# Designing a minibinder against TssJ

The target is the type VI secretion system lipoprotein TssJ from a Myxococcales bacterium.

Target sequence: MSRIASFGRPLLLLLATLASACGSGPTQLRVTLESERGANDDSPIPVTILVIYEDSVFDELSRLSASEWFEQAEQRKRDNPEGASFDAITREILPGQRIKEQSIELAGRQADGLVFAGYTAPGRHRARFNPAKRILVVLGVDDLTVVDLAEEE

Starting binder sequence: MKKLKIIGHSSDEDFEEMEVANEAEARALLEFYEANLGEFEDEAAARFIIRALRILLEYLERRRRQ

Backbone model:
């Protein structure tokens, strides 16, 4: 994977998210979920949104494919009593469906985000996000895209 | 005037990021990437950026209509 920083906007953004974590984290994440028509061969797509509060847990989960996550999810939830290491929210999305923005309560701690989408085709089908304020998750025909949305006053 | 700061992440193997300060910048970048797609060393990364910018712009337009 290469970077395209040379085309007008350097990718300094990767470093900027660290400055917002001084002693507190976000308490709410707003999520808009959409699926394109024809996604996943017109089959429902399970989607898990993870907000992860421990760096070692993020490092581990960010190496999984979506199929590995869904195979391991039940066990990992049992090993995470009361959501101490992560919050997980799972939805089934129909191709072409658009779900109005929903709010997810967060622990108010520094966190990283992952999204897994259970496409049947091979692929990792995962994306990282910064769980700051708002994200848009779009399930395309054969993979997902996540856009972090920042708000100005 | 209200401004929207957009941050996009997505990748099959690595996470890619791009920040745009407003809709006008996002549209200018999209036009640039579309017009120059054949010139990029990493065409897959360029196509990802085009897709993310299209998603962002469609979202912003829907918000304006509401």
């Amino acid at each position: 994977m290469s970077r395209i920083a040379s085309f007008g906007r350097p990718l300094l953004l990767l470093l900027a998210t660290l400055a917002s974590a001084c002693g507190s984290g976000p308490t709410q994440l707003r999520v808009t979920l959409e699926s394109e028509r024809g996604a996943n061969d017109d089959s429902p797509i399970p989607v898990t949104i993870l907000v992860i509060y421990e760096d070692s847990v993020f490092d581990e989960l960010s190496r999984l494919s979506a199929s590995e996550w869904f195979e391991q999810a039940e066990q990992r939830k049992r090993d995470n009593p009361e959501g101490a290491s992560f919050d997980a929210i799972t939805r089934e999305i129909l191709p072409g469906q658009r779900i109005k923005e929903q709010s997810i309560e967060l622990a108010g701690r520094q966190a990283d985000g992952l999204v897994f989408a259970g496409y049947t085709a091979p692929g990792r089908h995962r994306a990282r996000f910064n769980p700051a304020k708002r994200i848009l998750v779009v399930l395309g025909v054969d993979d997902l895209t996540v856009v972090d949305l920042a708000e100005e006053e | 005037m209200k401004k929207l700061k957009i941050i996009g992440h997505s990748s099959d193997e690595d996470f890619e990021e791009m920040e745009v300060a407003n809709e006008a910048e996002a549209r200018a970048l999209l036009e640039f990437y579309e017009a120059n797609l054949g010139e990029f060393e990493d065409e897959a990364a360029a196509r990802f950026i085009i897709r993310a910018l299209r998603i962002l712009l469609e979202y912003l337009e829907r918000r304006r209509r509401q």

All structures and binding changes described here are computed predictions, not experimental observations.

## The first strand and the second helix

Trial 1 makes the substitution Lys3Leu in the binder's first strand, where the lysine has no stable contact with the target. Following it, the target is predicted to be bound about as well as by the starting design. The binder shifts and the leucine only grazes target Ala150, apparently adding little. Lys3 stays.

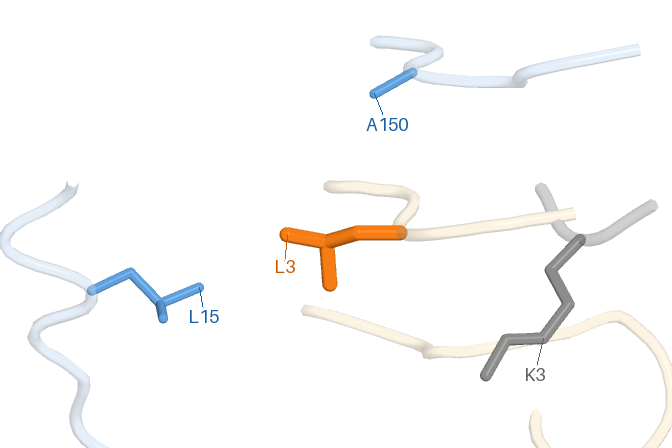
Lys3Leu with target Leu15 and Ala150, the old binder overlaid on the new pose, with the old side chain gray, the new one orange and target residues blue. Here and below, any dashes link polar atoms that lie close in one sampled model; the discussion ignores those that don't recur across predictions.

Trial 2 tests Ala52Met in the second helix, at another position without a lasting target contact. The substitution appears to improve predicted binding greatly and is carried forward. Methionine makes no steady contact either, but the binder repositions: its Phe15 leaves target Ala127 and Arg128, while its Lys3, Leu4 and His9 engage target Glu152, Glu151 and Arg128, respectively. The effect seems indirect, perhaps arising from altered packing within the binder.

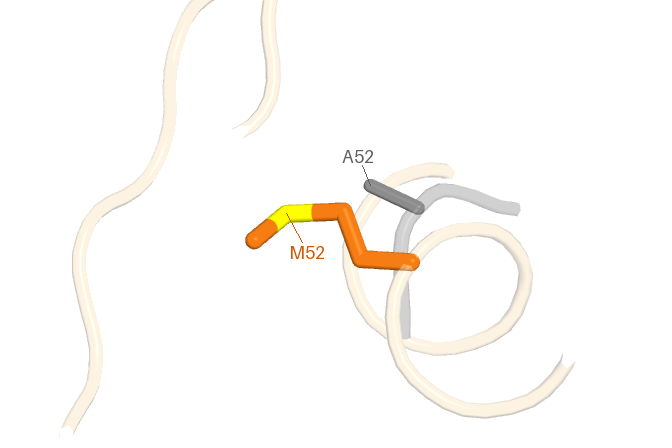
Ala52Met, with no target residue near enough to be drawn.

For trial 3, consider Ser10Val, replacing a serine that brushes target Arg126 and Leu144. Relative to the best design so far, predicted affinity is sharply lowered. Valine touches the same residues just as lightly, but binder Ser11 loses its backbone hydrogen bond to target Arg124. A branched, nonpolar side chain may disturb the entry into the binder's adjoining loop.

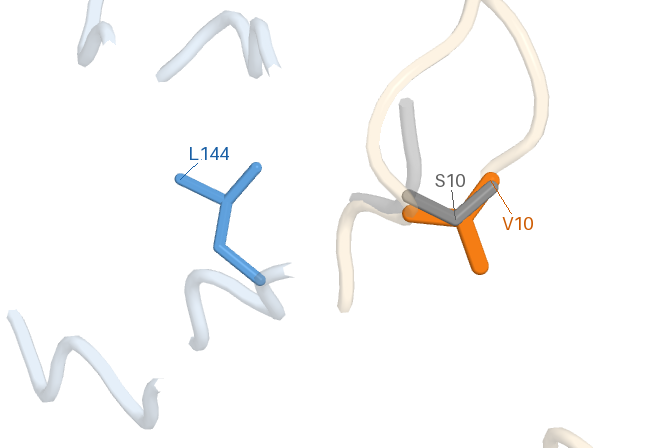
Ser10Val beside target Leu144.

## The helix face and the flanking strands

Trial 4 combines Ile7Thr/Tyr59Asn. Ile7 pairs through its backbone with target Asp148, and Tyr59 lies against target Arg134, Leu136 and Leu149. The variant looks, by prediction, like a much worse binder than the best design so far. Threonine preserves the pairing, whereas asparagine scarcely reaches target Leu149. Losing the aromatic ring over the target's leucines is a plausible cause, although the substitutions are not tested separately.

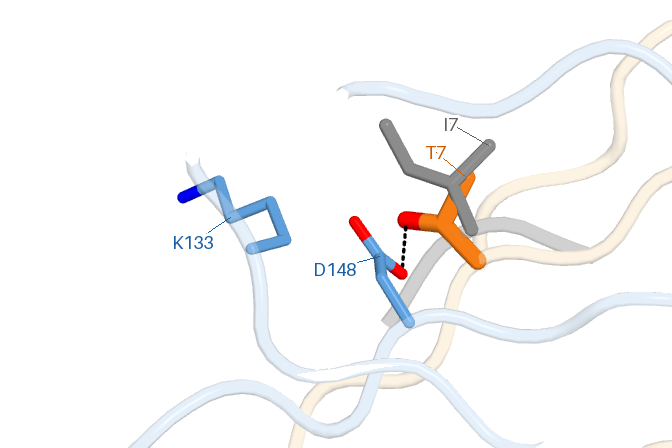
Ile7Thr with target Lys133 and Asp148.

Trial 5 introduces Asp12Ile/Arg63Leu. Asp12 sits near the like-charged target Asp143, while Arg63 lies near target Arg134 and forms a salt bridge with target Glu151. In simulations, the variant binds far less favorably than the best design so far. Neither new side chain holds a contact, and the binder shifts, losing backbone bonds to target Ala150 and Glu152. Any relief from repulsion seems outweighed by the lost salt bridge and pairing.

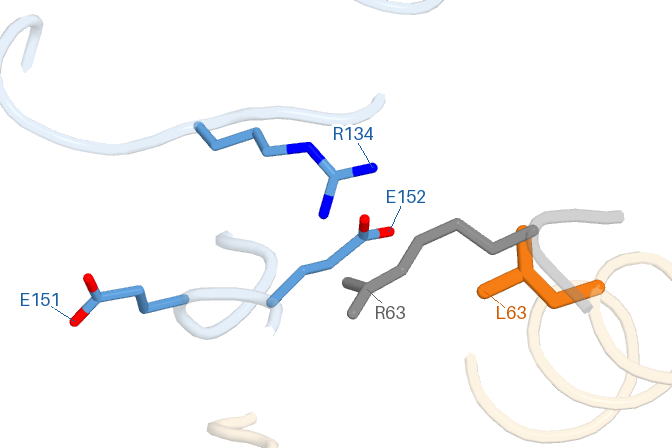
Arg63Leu with target Arg134, Glu151 and Glu152.

Trial 6 tests Gly8Gln/Glu19Pro. Gly8 lightly touches target Val146 and Val147, and Glu19, in the second strand, is close to target Glu152. Following these substitutions, the target is expected to be bound much worse than by the best design so far. No reliable complex emerges, so contacts cannot explain the result. Glutamine might crowd the interface, and proline, lacking a backbone NH, might disrupt the binder's sheet.

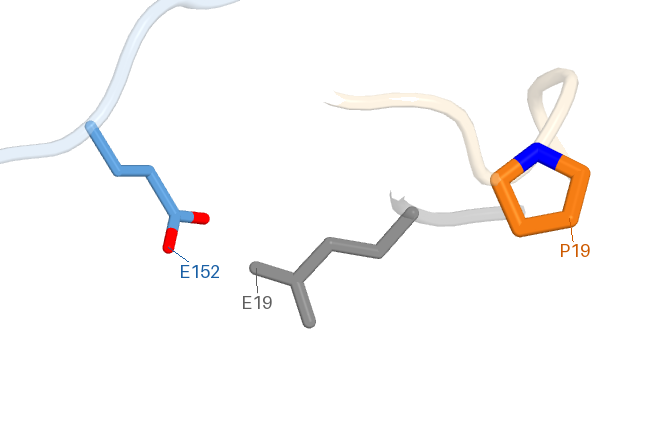
Glu19Pro near target Glu152, with the variant superimposed on the earlier design's pose.

Trial 7 makes Ile55Val, at a helix position resting on target Leu136, Val138, Thr145 and Val147. This appears to impair predicted binding severely. Valine still meets target Leu136 and Val138 but no longer reaches Thr145 or Val147. Removing a single methylene group probably leaves this largely hydrophobic patch underfilled.

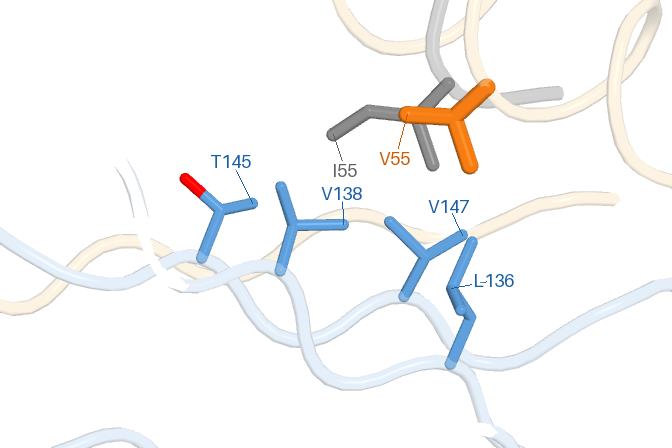
Ile55Val against target Leu136, Val138, Thr145 and Val147.

## The paired strand

For trial 8, consider Ile6Val/Glu13Asp. Ile6 contacts target Leu149, while Glu13 leans on target Arg124 and forms a salt bridge with target Arg126. Relative to the best design so far, computed affinity is greatly raised, and both substitutions are kept. Valine retains target Leu149, which binder Leu56 now also reaches, and aspartate bridges to both arginines. Closer packing and a better-placed charge may each contribute.

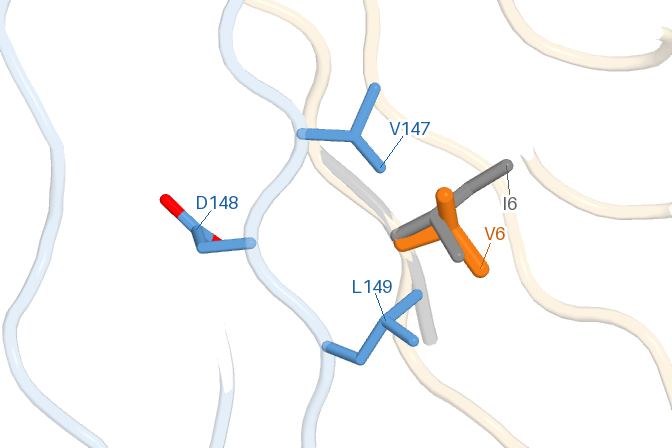
Ile6Val with target Val147, Asp148 and Leu149.

Trial 9 tests Gly8Phe, replacing the glycine that skims target Val146 and Val147. The variant looks like a far weaker binder in the prediction than the best design so far. The ring settles on target Val147, but binder Ile55 loses target Leu136 and Thr145, and binder Phe48 also loses Thr145. Glycine probably leaves the room that the helix needs to sit against the target.

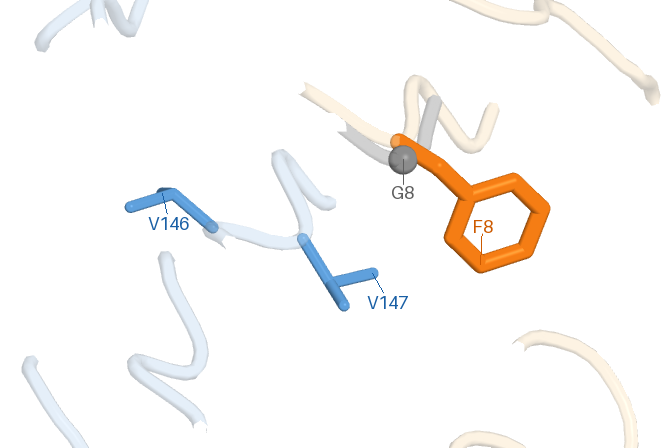
Gly8Phe beside target Val146 and Val147.

Trial 10 pairs Ile7Val/Gly8Tyr. Ile7 meets target Asp148 through both backbone bonding and packing, and Gly8 again lies by target Val146 and Val147. In simulations, the variant binds much less favorably than the best design so far. Valine keeps only the backbone bond, tyrosine contacts target Val147, and binder Arg51 loses its hydrogen bond to target Thr145. Crowding at position 8 would fit the glutamine, phenylalanine and tyrosine variants alike.

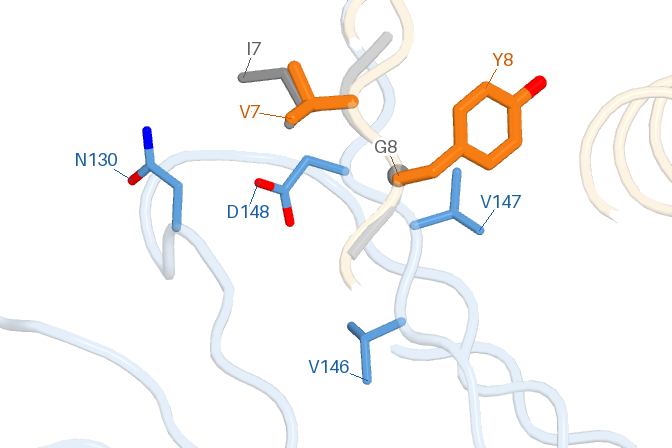
Ile7Val/Gly8Tyr with target Asn130, Val146, Val147 and Asp148.

Trial 11 introduces Lys5Phe/Val6Tyr. Lys5 pairs with the backbone of target Ala150 and lies against target Glu152, while Val6 contacts target Leu149. Following these substitutions, the target is predicted to be bound far worse than by the best design so far. Phenylalanine keeps the pairing but leaves target Glu152, and tyrosine loses target Leu149 as the binder shifts. Added bulk, the missing positive charge, or both may unsettle the strand.

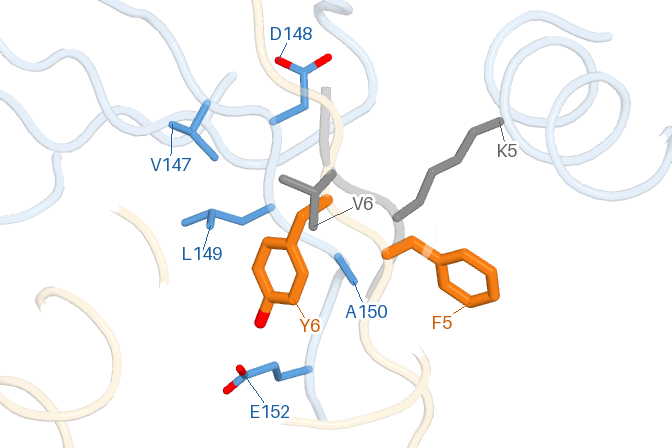
Lys5Phe/Val6Tyr with target Val147 through Ala150 and Glu152, the old binder overlaid on the new pose.

## The helix and the charged rim

Trial 12 combines Ile55Phe/Arg62Gln. Ile55 covers the patch around target Leu136 and Val138, and Arg62 forms a salt bridge with target Glu34 while lying against target Arg98. The pair appears to impair predicted binding strongly. Phenylalanine moves off target Val138 and Thr145 toward Arg134, Ile135 and Leu149, and glutamine loses the salt bridge. The ring spreads more widely but may fit less well, and the lost charge could matter too.

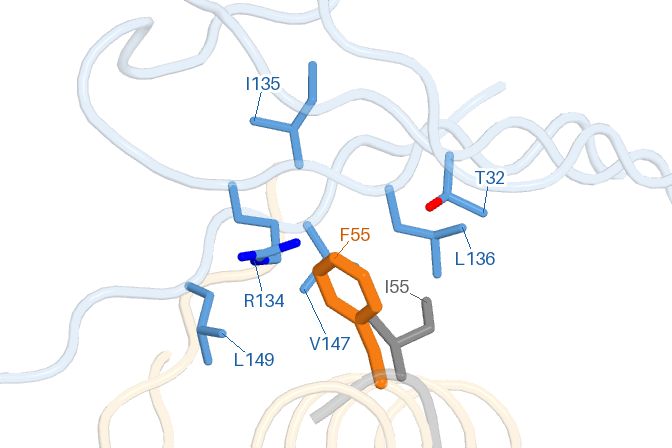
Ile55Phe with target Arg134, Ile135, Leu136, Val147 and Leu149, the old binder overlaid on the new pose.

For trial 13, consider Glu19Gln, which neutralizes a charge near target Glu152. Relative to the best design so far, predicted affinity is neither appreciably raised nor lowered, so Glu19 stays. Glutamine makes only glancing contact with the target glutamate. The original repulsion is probably mild, as is common where water screens the charges.

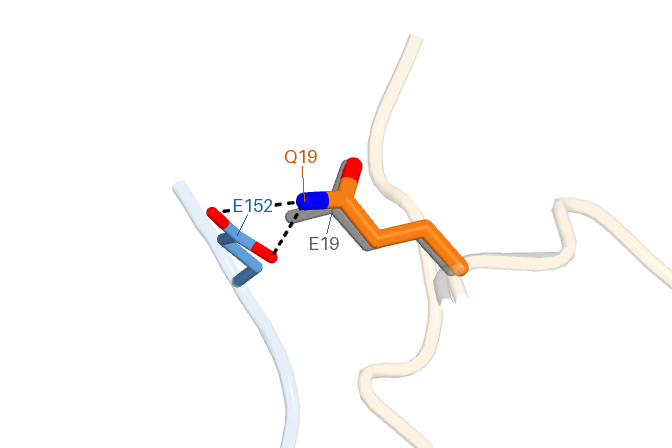
Glu19Gln near target Glu152.

Trial 14 tests Phe48Ile/Glu58Lys. Phe48 rests on target Thr145, and Glu58 lies near the like-charged target Glu34. Computationally, the variant looks like a much poorer binder than the best design so far. Isoleucine loses its contact, lysine meets target Glu36, and the strand slips, so that binder Lys5 pairs with target Asp148 instead of Ala150. Either substitution could drive this apparently costly change of register.

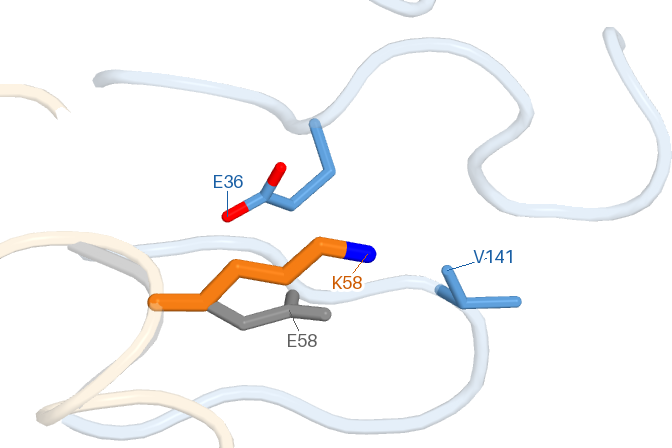
Glu58Lys with target Glu36 and Val141, the old binder overlaid on the new pose.

## The loop and the surrounding contacts

Trial 15 makes Leu4Tyr/Ser11Glu. Leu4 lies against target Glu151, and Ser11 hydrogen-bonds to target Asp143. In simulations, the variant binds about as favorably as the best design so far, and it is not adopted. Tyrosine adds target Leu149, which binder Val6 gives up, and glutamate forms hydrogen bonds with target Arg124, His125 and Leu144. The cost of burying a charge near target Asp143 may offset these additions.

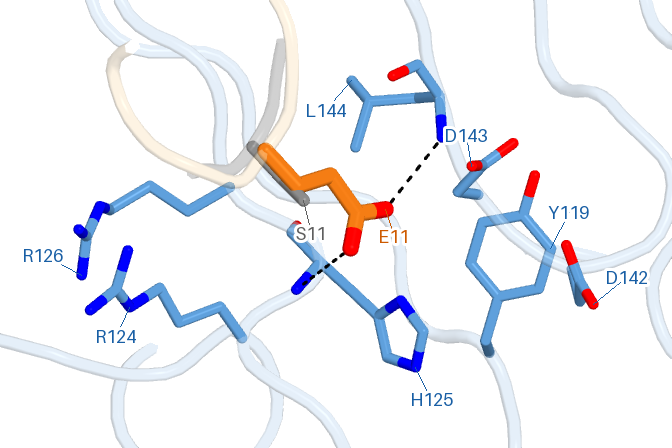
Ser11Glu with target Arg124, His125, Arg126, Asp143 and Leu144, the old binder overlaid on the new pose.

Trial 16 introduces Asp13Thr/Arg62Trp. Asp13 forms salt bridges with target Arg124 and Arg126, and Arg62 with target Glu34. Following these substitutions, the target is expected to be bound far worse than by the best design so far. Threonine has no lasting contact, and tryptophan merely brushes target Arg98 and Glu101. Losing complementary charges at both sites is the likely reason, though their shares are unknown.

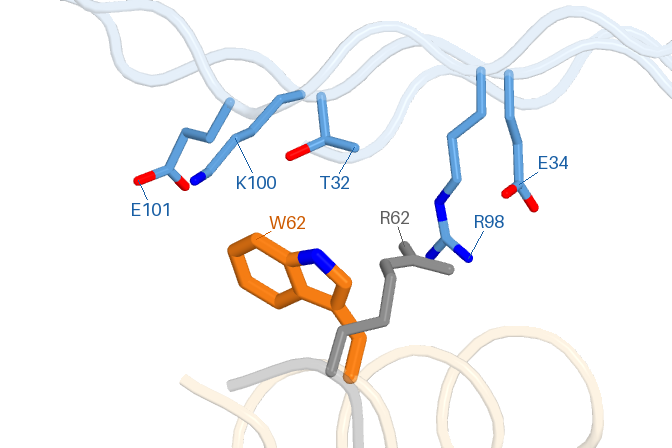
Arg62Trp with target Glu34, Arg98 and Glu101.

Trial 17 pairs Ser10Ile/Glu58Asp. Ser10 lightly touches target Arg126, Ala127 and Leu144, and Glu58 is near target Glu34. The combination appears to weaken predicted binding greatly. Isoleucine makes no steady contact, while aspartate stays near target Glu34 and gains a salt bridge to target Arg98. The contacts explain little, but the earlier valine result suggests that position 10 disfavors branched, nonpolar residues.

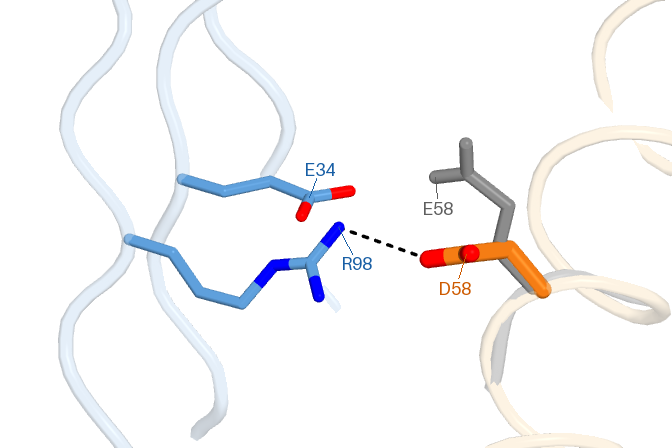
Glu58Asp with target Glu34 and Arg98.

For trial 18, consider Ile7Gln/Asp12Ser. Ile7 pairs with and lies against target Asp148, and Asp12 grazes target Arg124. Relative to the best design so far, predicted affinity is clearly raised, and both substitutions are carried forward. The new residues keep the same contacts, while binder Ser11 gains hydrogen bonds to the backbone of target His125 and Arg126. Serine may let the loop settle, and polar glutamine may suit the neighboring target aspartate, but neither effect is isolated.

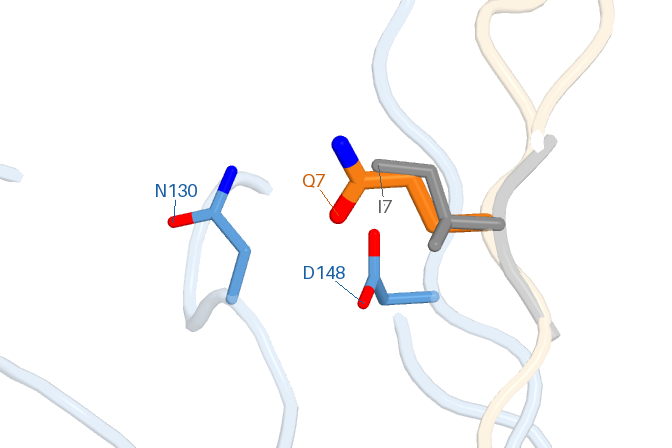
Ile7Gln with target Asn130 and Asp148.

Trial 19 tests Lys5Gly. The lysine pairs with the backbone of target Ala150 and forms a salt bridge with target Glu152. The variant looks, by prediction, like a far worse binder than the best design so far. It adopts a different pose, in which glycine has no stable target contact. Glycine both removes the charge and favors strands poorly, which probably undermines the pairing.

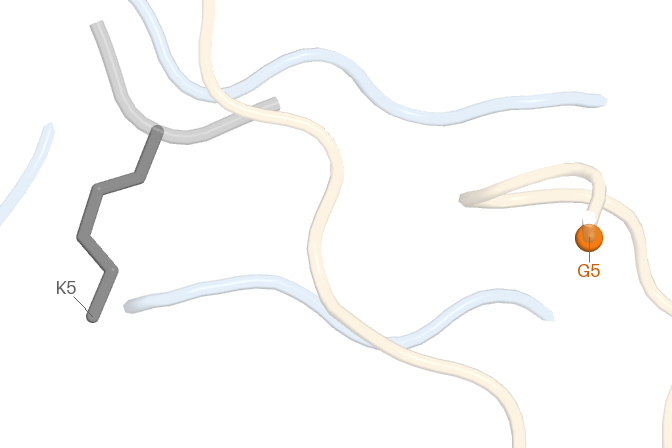
Lys5Gly, with the old binder overlaid on the new pose and no target residue near enough to be drawn.

## The assembled interface

The best design overall comes from trial 18 and carries Ile6Val/Ile7Gln/Asp12Ser/Glu13Asp/Ala52Met. Its interface is modelled with confidence, and it is predicted to bind far better than the starting design.

Final binder sequence: MKKLKVQGHSSSDDFEEMEVANEAEARALLEFYEANLGEFEDEAAARFIIRMLRILLEYLERRRRQ

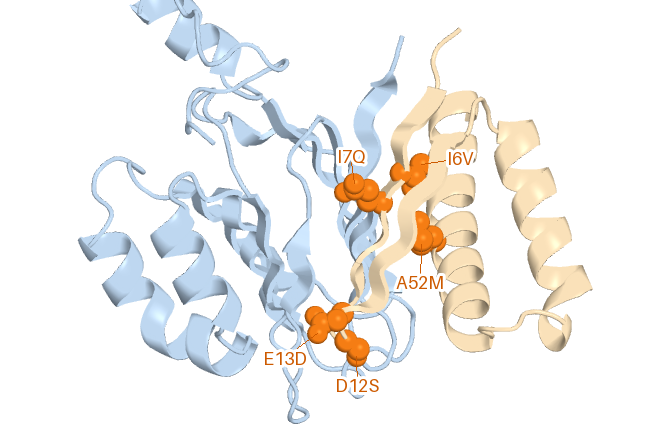
The final complex, with the target pale blue, the binder pale orange and side chains that differ from the start as orange spheres.

The predictions favor a binder that extends the target's sheet, with the backbones of binder Lys3, Lys5, Gln7 and His9 bonded to target Glu152, Ala150, Asp148 and Val146. Along this strand they prefer lysine at position 5, a compact hydrophobic residue at 6, glycine at 8 and serine at 10. Just beyond it, the favored design has serines at 11 and 12 and an aspartate at 13 facing target Arg124.

On the helix, the predictions favor isoleucine at position 55 over target Leu136, Val138, Thr145 and Val147, and methionine at 52, apparently as indirect support. Aromatic Phe48 and Tyr59 flank them, and binder Arg51, Arg62 and Arg63 pair with target Glu36, Glu34 and Glu151. Support for these aromatics and arginines is less direct, since none is varied alone.

The predictions argue against adding bulk at position 8, placing branched nonpolar residues at 10, shortening Ile55, or giving up the salt bridges and strand register. Extra contacts alone do not ensure better predicted binding, particularly when they displace the strand or the helix.